# An antibody Fv against a YCII-related domain

The starting design is an antibody Fv for which modelling finds no well-defined way to sit on its target, a bacterial YCII-related domain-containing protein.

Target sequence: MPDFMFVYHGGKPPESQEAIDKAMAAWGKWMQDHGPALTDAGNPVGMSKTVTSSGTTDNGGANPVSGYSIVSAADIAEACRIASSNPMVAGGGSVEVAEIVPISM

Starting design: VH: QVQLQQSGAELVKPGASVKLSCKASGYTFTRFEMYWVKQRPGQGLEWIGEIEPLNGYTNFNEKFKSKATLTVDKSSSTAYMQLSSLTSEDSAVYYCTRDFFLQYWGQGTLVTVSA VL: DIQMTQSPASLSVSVGETVTITCRASENVGIYLAWYQQKQGKSPQLLVYAASVLKDGVPSRFSGSGSGTQYSLKINSLQSEDFGSYYCQHQFGGQLTFGGGTKLEIK

Here is the predicted structure of the unmutated complex.
Amino acid sequence: MPDFMFVYHGGKPPESQEAIDKAMAAWGKWMQDHGPALTDAGNPVGMSKTVTSSGTTDNGGANPVSGYSIVSAADIAEACRIASSNPMVAGGGSVEVAEIVPISM
Amino acid sequence: QVQLQQSGAELVKPGASVKLSCKASGYTFTRFEMYWVKQRPGQGLEWIGEIEPLNGYTNFNEKFKSKATLTVDKSSSTAYMQLSSLTSEDSAVYYCTRDFFLQYWGQGTLVTVSA
Amino acid sequence: DIQMTQSPASLSVSVGETVTITCRASENVGIYLAWYQQKQGKSPQLLVYAASVLKDGVPSRFSGSGSGTQYSLKINSLQSEDFGSYYCQHQFGGQLTFGGGTKLEIK
């Protein structure tokens, strides 16, 4: 089955311990609902930089990455259905879904 | 600070029922599920069931579906578990624990079923 | 239903040793596995969630690993406060199941 990269963008940091606990519970439930499909639950990431031939700039441009996961699904439509219930969507962020294309030699 | 304060130890006779309480403080009671766990002396942990305090919906381990009843009182931020038709196999410590990752636990309530 | 087989059931070791506890699921539970520590007479405490993520405040000598059906908790350089019982736990498909436990005793 193909793997898909879920690239998380946006979202707001939680403002209290209760908000942190609620976010953890929401992620836990999403992981419960889709556990066998999660090839890598992923991690949050720190501040990013963009490197081009003209130099290095802060943040991944207008839409910096905030985390990632790797998800196994039959096709991109199924991967997007899995993404649609991800806590990032309800929290005002987004999930970029891209198929990972293995390179064989 | 999240705290779960459970009711005191119970000594009960076989065939009776008992109602255990778990009073929550330090958070919005209706926002998080409450889980109940059994531990017999010298043995491991068993999940009994869970309840959503906002709407009263429950989900049970099939083993306990006819043994345990879960309720809440939103006005007092208290979760309850009633155990019915008690036998010696119900003698255990019973814990309440909050939310999906079971990260906040009550101190436990010892139930002893003795003729 | 998913069955959890935890081994060993008990282990007698000395301070400073490295310990590995294993948990085997009857079905693929993905990354969704947690580890708990319970000291005698106390409530269980969460150590690891999502198979490998340490809860805040847990010492770095603890580590979780594994996926699918096989998971491990490793304790490097065992300390005297680490003695007690350890449980793995999964939560998948509306089921919550604990492993049988591992009692860690001082030699």

Binder residues carry H: or L: for the heavy or light chain, and target residues have no prefix. Numbering is sequential along each chain. Each mutant is made from, and compared with, the working design, the best so far. All structures and outcomes are computed predictions, untested by experiment.

## The heavy-chain loops and their neighbours

The first mutant is H:Thr28→His + H:Phe100→Ser + H:Tyr104→His, changing residues in CDR-H1 and CDR-H3 that have no assignable partners yet. It ranks worse than the start. Its placement is also uncertain, so contacts cannot explain the drop.

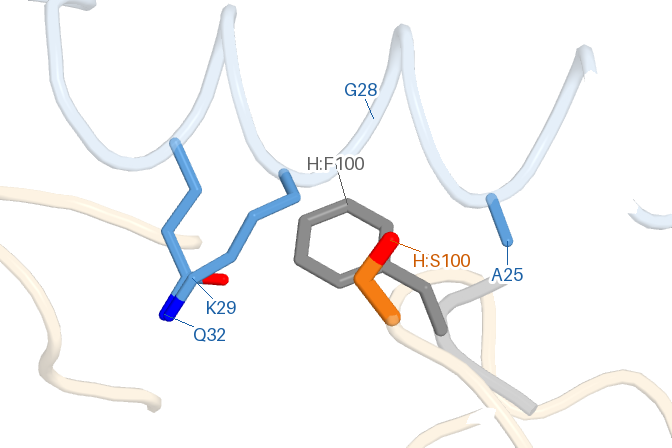
H:Phe100→Ser, with the old side chain in gray, the new one in orange, and target Ala25, Gly28, Lys29 and Gln32 in blue. Only one of the repeated predictions is pictured each time, with dashes for its possible hydrogen bonds; the description keeps to bonds found in a majority of the models.

H:Phe101→Trp changes another CDR-H3 residue without defined contacts. Computed binding goes up, and this becomes the working design. The Fv now settles against a helical surface, where H:Trp101 lies on target Met24 and Gly28 and hydrogen-bonds to the Met24 backbone. Glycine leaves a shallow hollow on a helix, and the indole probably suits it by offering both a broad face and an NH donor that phenylalanine lacks.

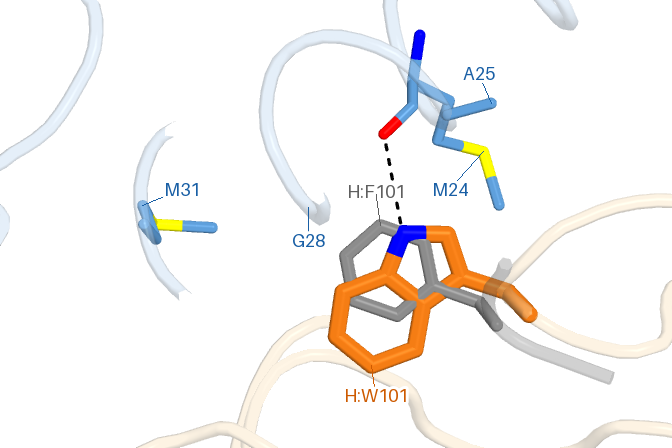
H:Phe101→Trp beside target Met24, Ala25, Gly28 and Met31.

H:Arg98→Asp + H:Phe100→Leu replaces an arginine salt-bridged to target Asp21 and a ring covering Ala25, Gly28, Lys29 and Gln32. The mutant ranks far worse and has no reliable placement. Repulsion between H:Asp98 and target Asp21 is a likely cause, though the leucine may contribute.

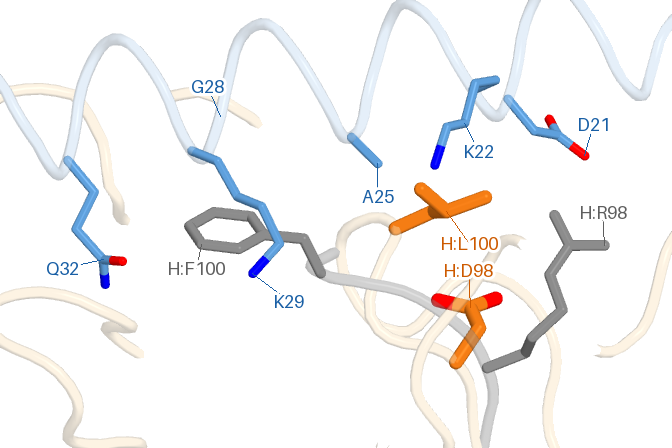
H:Arg98→Asp + H:Phe100→Leu, overlaid on the earlier pose, near target Asp21, Ala25, Gly28 and Lys29.

In H:Trp101→Phe + L:Tyr32→Trp + L:Gln91→Ala, the indole over target Met24 and Gly28 reverts. L:Tyr32 touches Met31, Gln32 and Gly35 and bonds to the Met31 backbone, while the L:Gln91 backbone bonds to Gln32. Computed binding goes down sharply, leaving the complex ill-defined. Losing the tryptophan probably matters, given its effect alone, but the light-chain mutations cannot be judged separately.

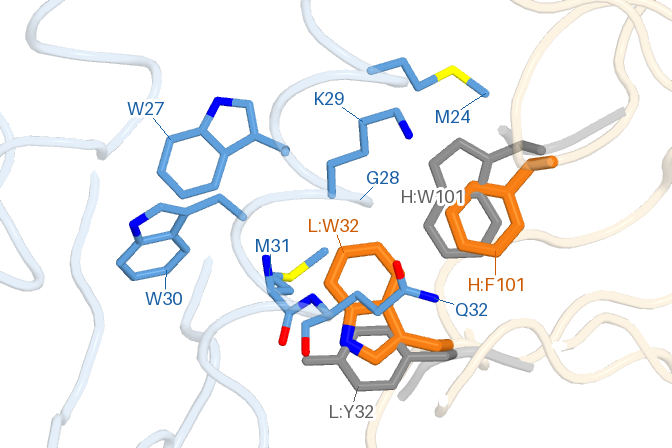
L:Tyr32→Trp + H:Trp101→Phe, overlaid on the earlier pose, near target Met24, Gly28, Met31 and Gln32.

H:Thr28→Leu + H:Phe100→Met alters a threonine that hydrogen-bonds to target Glu18 through side chain and backbone, along with the ring spanning Ala25 to Gln32. This mutant is predicted to bind far more weakly, with no settled orientation. Leucine cannot replace the hydroxyl's bond, and flexible methionine may be harder to hold against the helix.

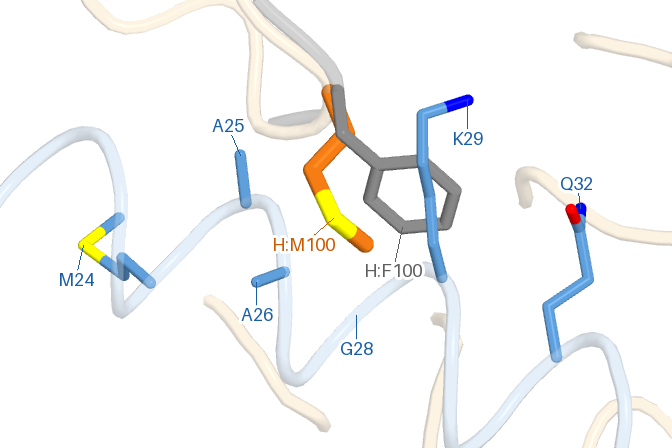
H:Phe100→Met, overlaid on the earlier pose, near target Ala25, Gly28, Lys29 and Gln32.

H:Phe100→Tyr + H:Tyr104→Ser adds a hydroxyl to that same ring and shortens a tyrosine that touches and hydrogen-bonds to target Asp21. The pair ranks far worse, and its contacts cannot be trusted. Serine may fall short of Asp21, or the added hydroxyl may be buried without a partner.

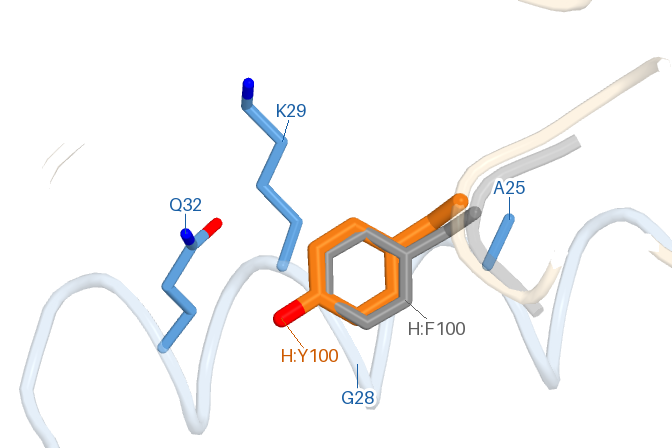
H:Phe100→Tyr with target Ala25, Gly28, Lys29 and Gln32.

H:Tyr104→Trp + L:Gly94→Asp enlarges the tyrosine at target Asp21 and replaces a CDR-L3 glycine that only grazes Gln32. Computed binding goes down steeply, and no clear arrangement emerges. The indole may fit poorly, or the light-chain loop may need glycine's flexibility.

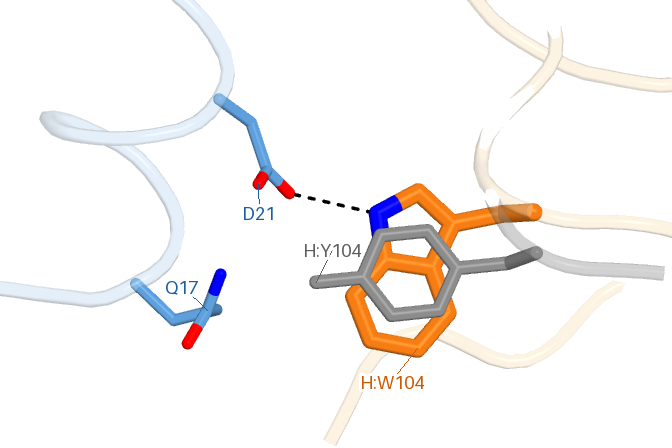
H:Tyr104→Trp with target Gln17 and Asp21.

## The light-chain rim and the helix face

L:Gly30→Leu adds a side chain at a CDR-L1 position with no consistent target contact. The mutant ranks about the same and is not kept. Leucine reaches target Gly35, but L:Ile31 loses its contact with Met31, so gain and loss may cancel.

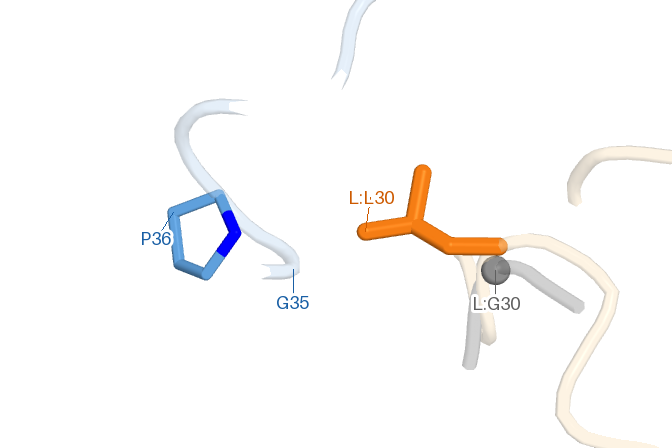
L:Gly30→Leu beside target Gly35 and Pro36.

H:Arg31→Asn + H:Phe100→Ile exchanges an arginine that salt-bridges to target Glu18 and contacts Lys22, together with the ring spanning Ala25 to Gln32. The mutant is predicted to bind more tightly, and both mutations are carried forward. H:Asn31 hydrogen-bonds to Glu18, H:Ile100 rests on Ala25 and Gly28, and H:Trp101 now reaches Met31, although hydrogen bonds from H:Gln103 to Asp21 and L:Tyr32 to Met31 disappear. Compact isoleucine may let the tryptophan seat better, but the asparagine could equally supply the gain.

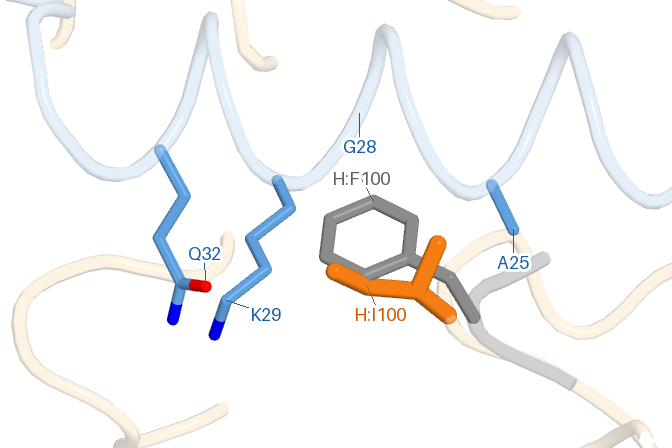
H:Phe100→Ile against target Ala25, Gly28, Lys29 and Gln32.

H:Asp99→Ser + L:Gly30→Leu + L:Phe92→Tyr changes an aspartate with no regular target partner, a glycine skimming target Gly35 and Leu38, and a ring resting on Pro36. It ranks far worse, and the Fv loses its defined position. Since the leucine alone was neutral earlier, suspicion falls on the other mutations. H:Asp99 might, for example, support the shape of CDR-H3.

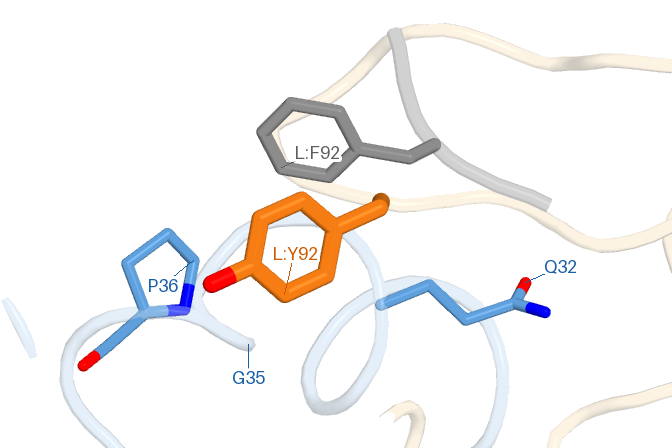
L:Phe92→Tyr near target Gln32, Gly35 and Pro36.

H:Ile100→Phe + H:Trp101→Phe restores the original rings where isoleucine and tryptophan cover target Met24, Ala25, Gly28 and Met31. Computed binding goes down. H:Phe100 reaches Lys29 and Gln32, and H:Glu33 gains a salt bridge to Lys29, but H:Phe101 lacks the Met24 backbone bond and the Met31 contact. The indole's interactions appear to be worth more than those gained.

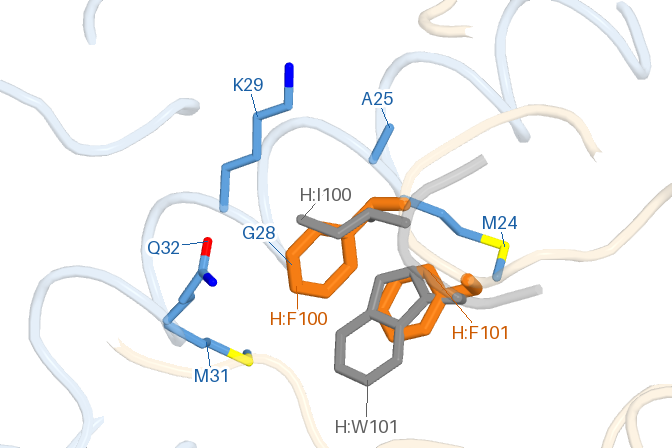
H:Ile100→Phe + H:Trp101→Phe with target Met24, Ala25, Gly28, Lys29, Met31 and Gln32.

H:Phe32→Leu + L:Tyr49→Arg + L:Ala50→Gly involves both chains. The phenylalanine lies against target Glu18, Asp21 and Lys22, the framework tyrosine against Met24, and the CDR-L2 alanine against Met31. The mutant is predicted to bind much more weakly and finds no dependable seat. Reduced nonpolar surface and a charge beside Met24 are plausible causes that cannot be separated.

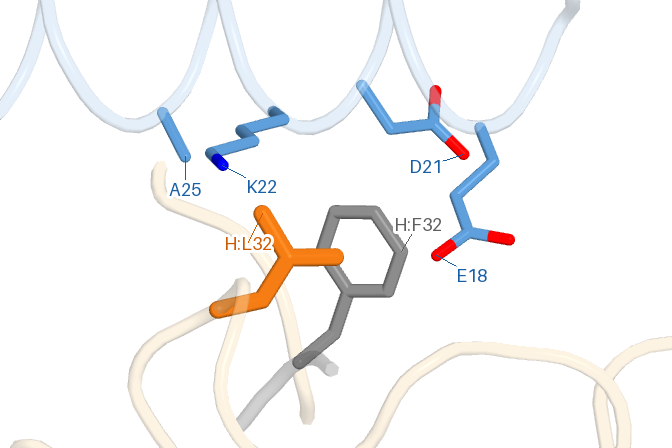
H:Phe32→Leu among target Glu18, Asp21, Lys22 and Ala25.

L:Gly30→Leu + L:Tyr32→Leu changes the glycine near target Gly35 and Leu38 and the tyrosine lying on Gly28, Met31 and Gln32. It ranks better and becomes the working design. L:Leu30 meets Gly35 and Leu38, L:Leu32 retains Met31 and Gln32, and the L:Gln91 backbone regains its bond to Gln32. Given the earlier neutral result for L:Leu30, the gain probably involves L:Leu32, perhaps because its smaller size lets the loop approach more closely.

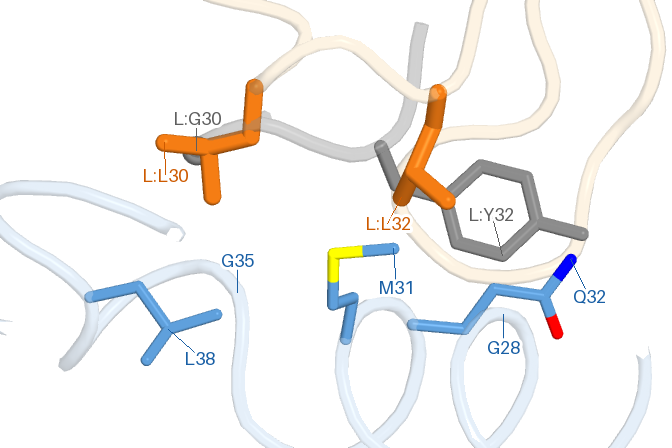
L:Gly30→Leu + L:Tyr32→Leu along target Gly28, Met31, Gln32, Gly35 and Leu38.

## CDR-L3 and the flanks of the site

H:Tyr27→Met + H:Ile100→Phe + L:Gly93→Glu replaces a tyrosine brushing target Glu18, an isoleucine that now covers Ala25, Gly28, Lys29 and Gln32, and a glycine brushing Gln32. Computed binding goes down. Phenylalanine covers the same patch, and the other new residues remain marginal. However, H:Arg98 loses its salt bridge to Asp21 while H:Asp99 comes near that carboxylate, suggesting an electrostatic penalty.

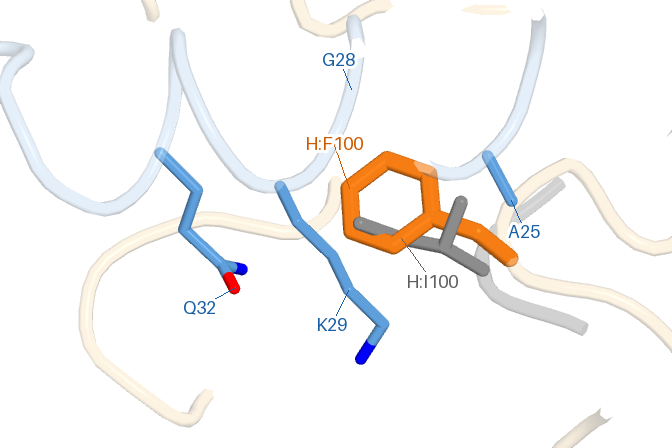
H:Ile100→Phe facing target Ala25, Gly28, Lys29 and Gln32.

L:Gln91→Ser shortens a CDR-L3 residue that bonds to target Gln32 through its backbone. The mutant is predicted to bind more tightly and is kept. The backbone bond survives, and H:Glu33 gains a salt bridge to Lys29. That bridge also appears in mutants that rank worse, so it is an incomplete explanation. A small polar side chain may simply fit more easily here.

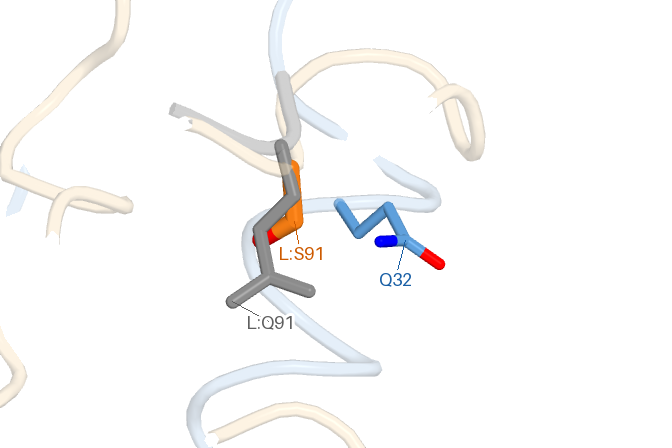
L:Gln91→Ser next to target Gln32.

H:Gln103→Tyr + L:Asp56→His + L:Phe92→Tyr changes a glutamine that scarcely reaches target Asp21, a CDR-L2 aspartate grazing Gln17, and a ring on Gly35 and Pro36. Computed binding goes up, and all three mutations join the working design. H:Tyr103 hydrogen-bonds to Gln17 and L:His56 leans against it, while L:Tyr92 keeps only Gly35 and H:Tyr104 loses its bond to Asp21. Engaging Gln17 is a plausible source of the gain. L:Tyr92 is evidently tolerated here, though its own effect is unknown.

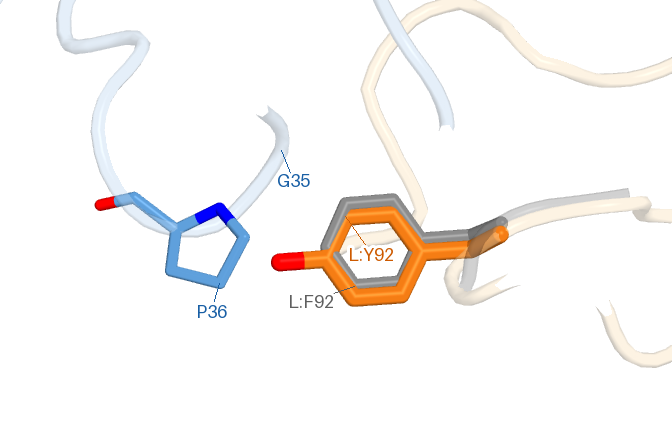
L:Phe92→Tyr beside target Gly35 and Pro36.

H:Phe32→Ala + L:Leu32→Ile + L:Tyr49→Lys alters the ring on target Glu18, Asp21 and Lys22, the leucine on Gly28, Met31 and Gln32, and the tyrosine on Met24. The mutant ranks far worse, with no trustworthy geometry. Both mutants that remove H:Phe32 and L:Tyr49 fare badly, suggesting that at least one of these rings matters, although each includes a further mutation.

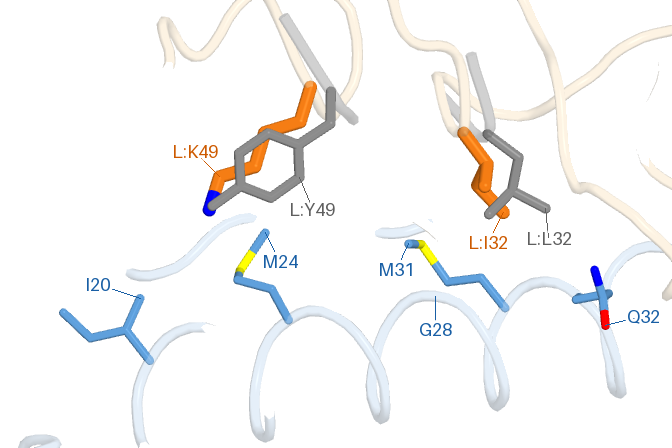
L:Leu32→Ile + L:Tyr49→Lys, overlaid on the earlier pose, near target Met24, Gly28, Met31 and Gln32.

## The interface as a whole

The best design combines H:Arg31→Asn + H:Phe100→Ile + H:Phe101→Trp + H:Gln103→Tyr + L:Gly30→Leu + L:Tyr32→Leu + L:Asp56→His + L:Gln91→Ser + L:Phe92→Tyr. It ranks far better than the start, and its interface is modelled with confidence.

Final design: VH: QVQLQQSGAELVKPGASVKLSCKASGYTFTNFEMYWVKQRPGQGLEWIGEIEPLNGYTNFNEKFKSKATLTVDKSSSTAYMQLSSLTSEDSAVYYCTRDIWLYYWGQGTLVTVSA VL: DIQMTQSPASLSVSVGETVTITCRASENVLILLAWYQQKQGKSPQLLVYAASVLKHGVPSRFSGSGSGTQYSLKINSLQSEDFGSYYCQHSYGGQLTFGGGTKLEIK

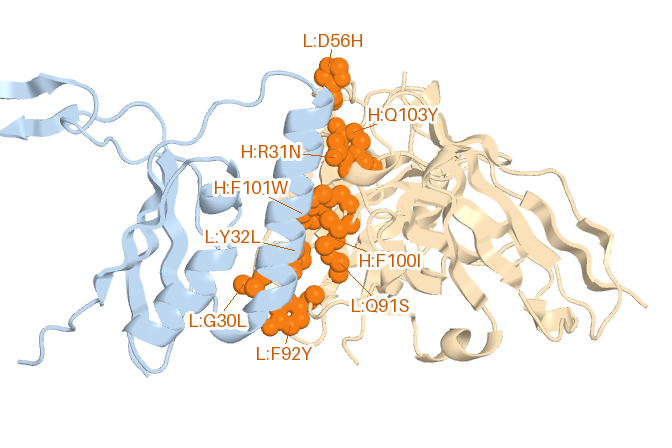
The final complex, with the target in pale blue, the binder in pale orange, and side chains that differ from the start as orange spheres.

The predictions favor a nonpolar centre over target Met24, Ala25, Gly28 and Met31. Its best-supported feature is H:Trp101, which combines a flat face with a hydrogen bond to the target backbone. L:Ser91, small and bonded through its backbone to Gln32, also helps as a single mutation. Aliphatic H:Ile100, L:Leu30 and L:Leu32 extend the packing toward Gly35 and Leu38, though their benefit is seen only in combinations.

Around this centre, the favored design matches the target's polar groups. H:Tyr103 and L:His56 meet Gln17, H:Thr28 and H:Asn31 hydrogen-bond to Glu18, H:Arg98 pairs with Asp21, and H:Glu33, H:Tyr35 and H:Glu50 surround Lys29.

With the caution due to combined mutations, the predictions argue against negative charge near Asp21, returning H:Trp101 to phenylalanine, and removing the rings of H:Phe32 and L:Tyr49 together. Extra bulk is no general remedy: the models favor a broad ring over Met24 and Gly28, with more compact side chains beside it.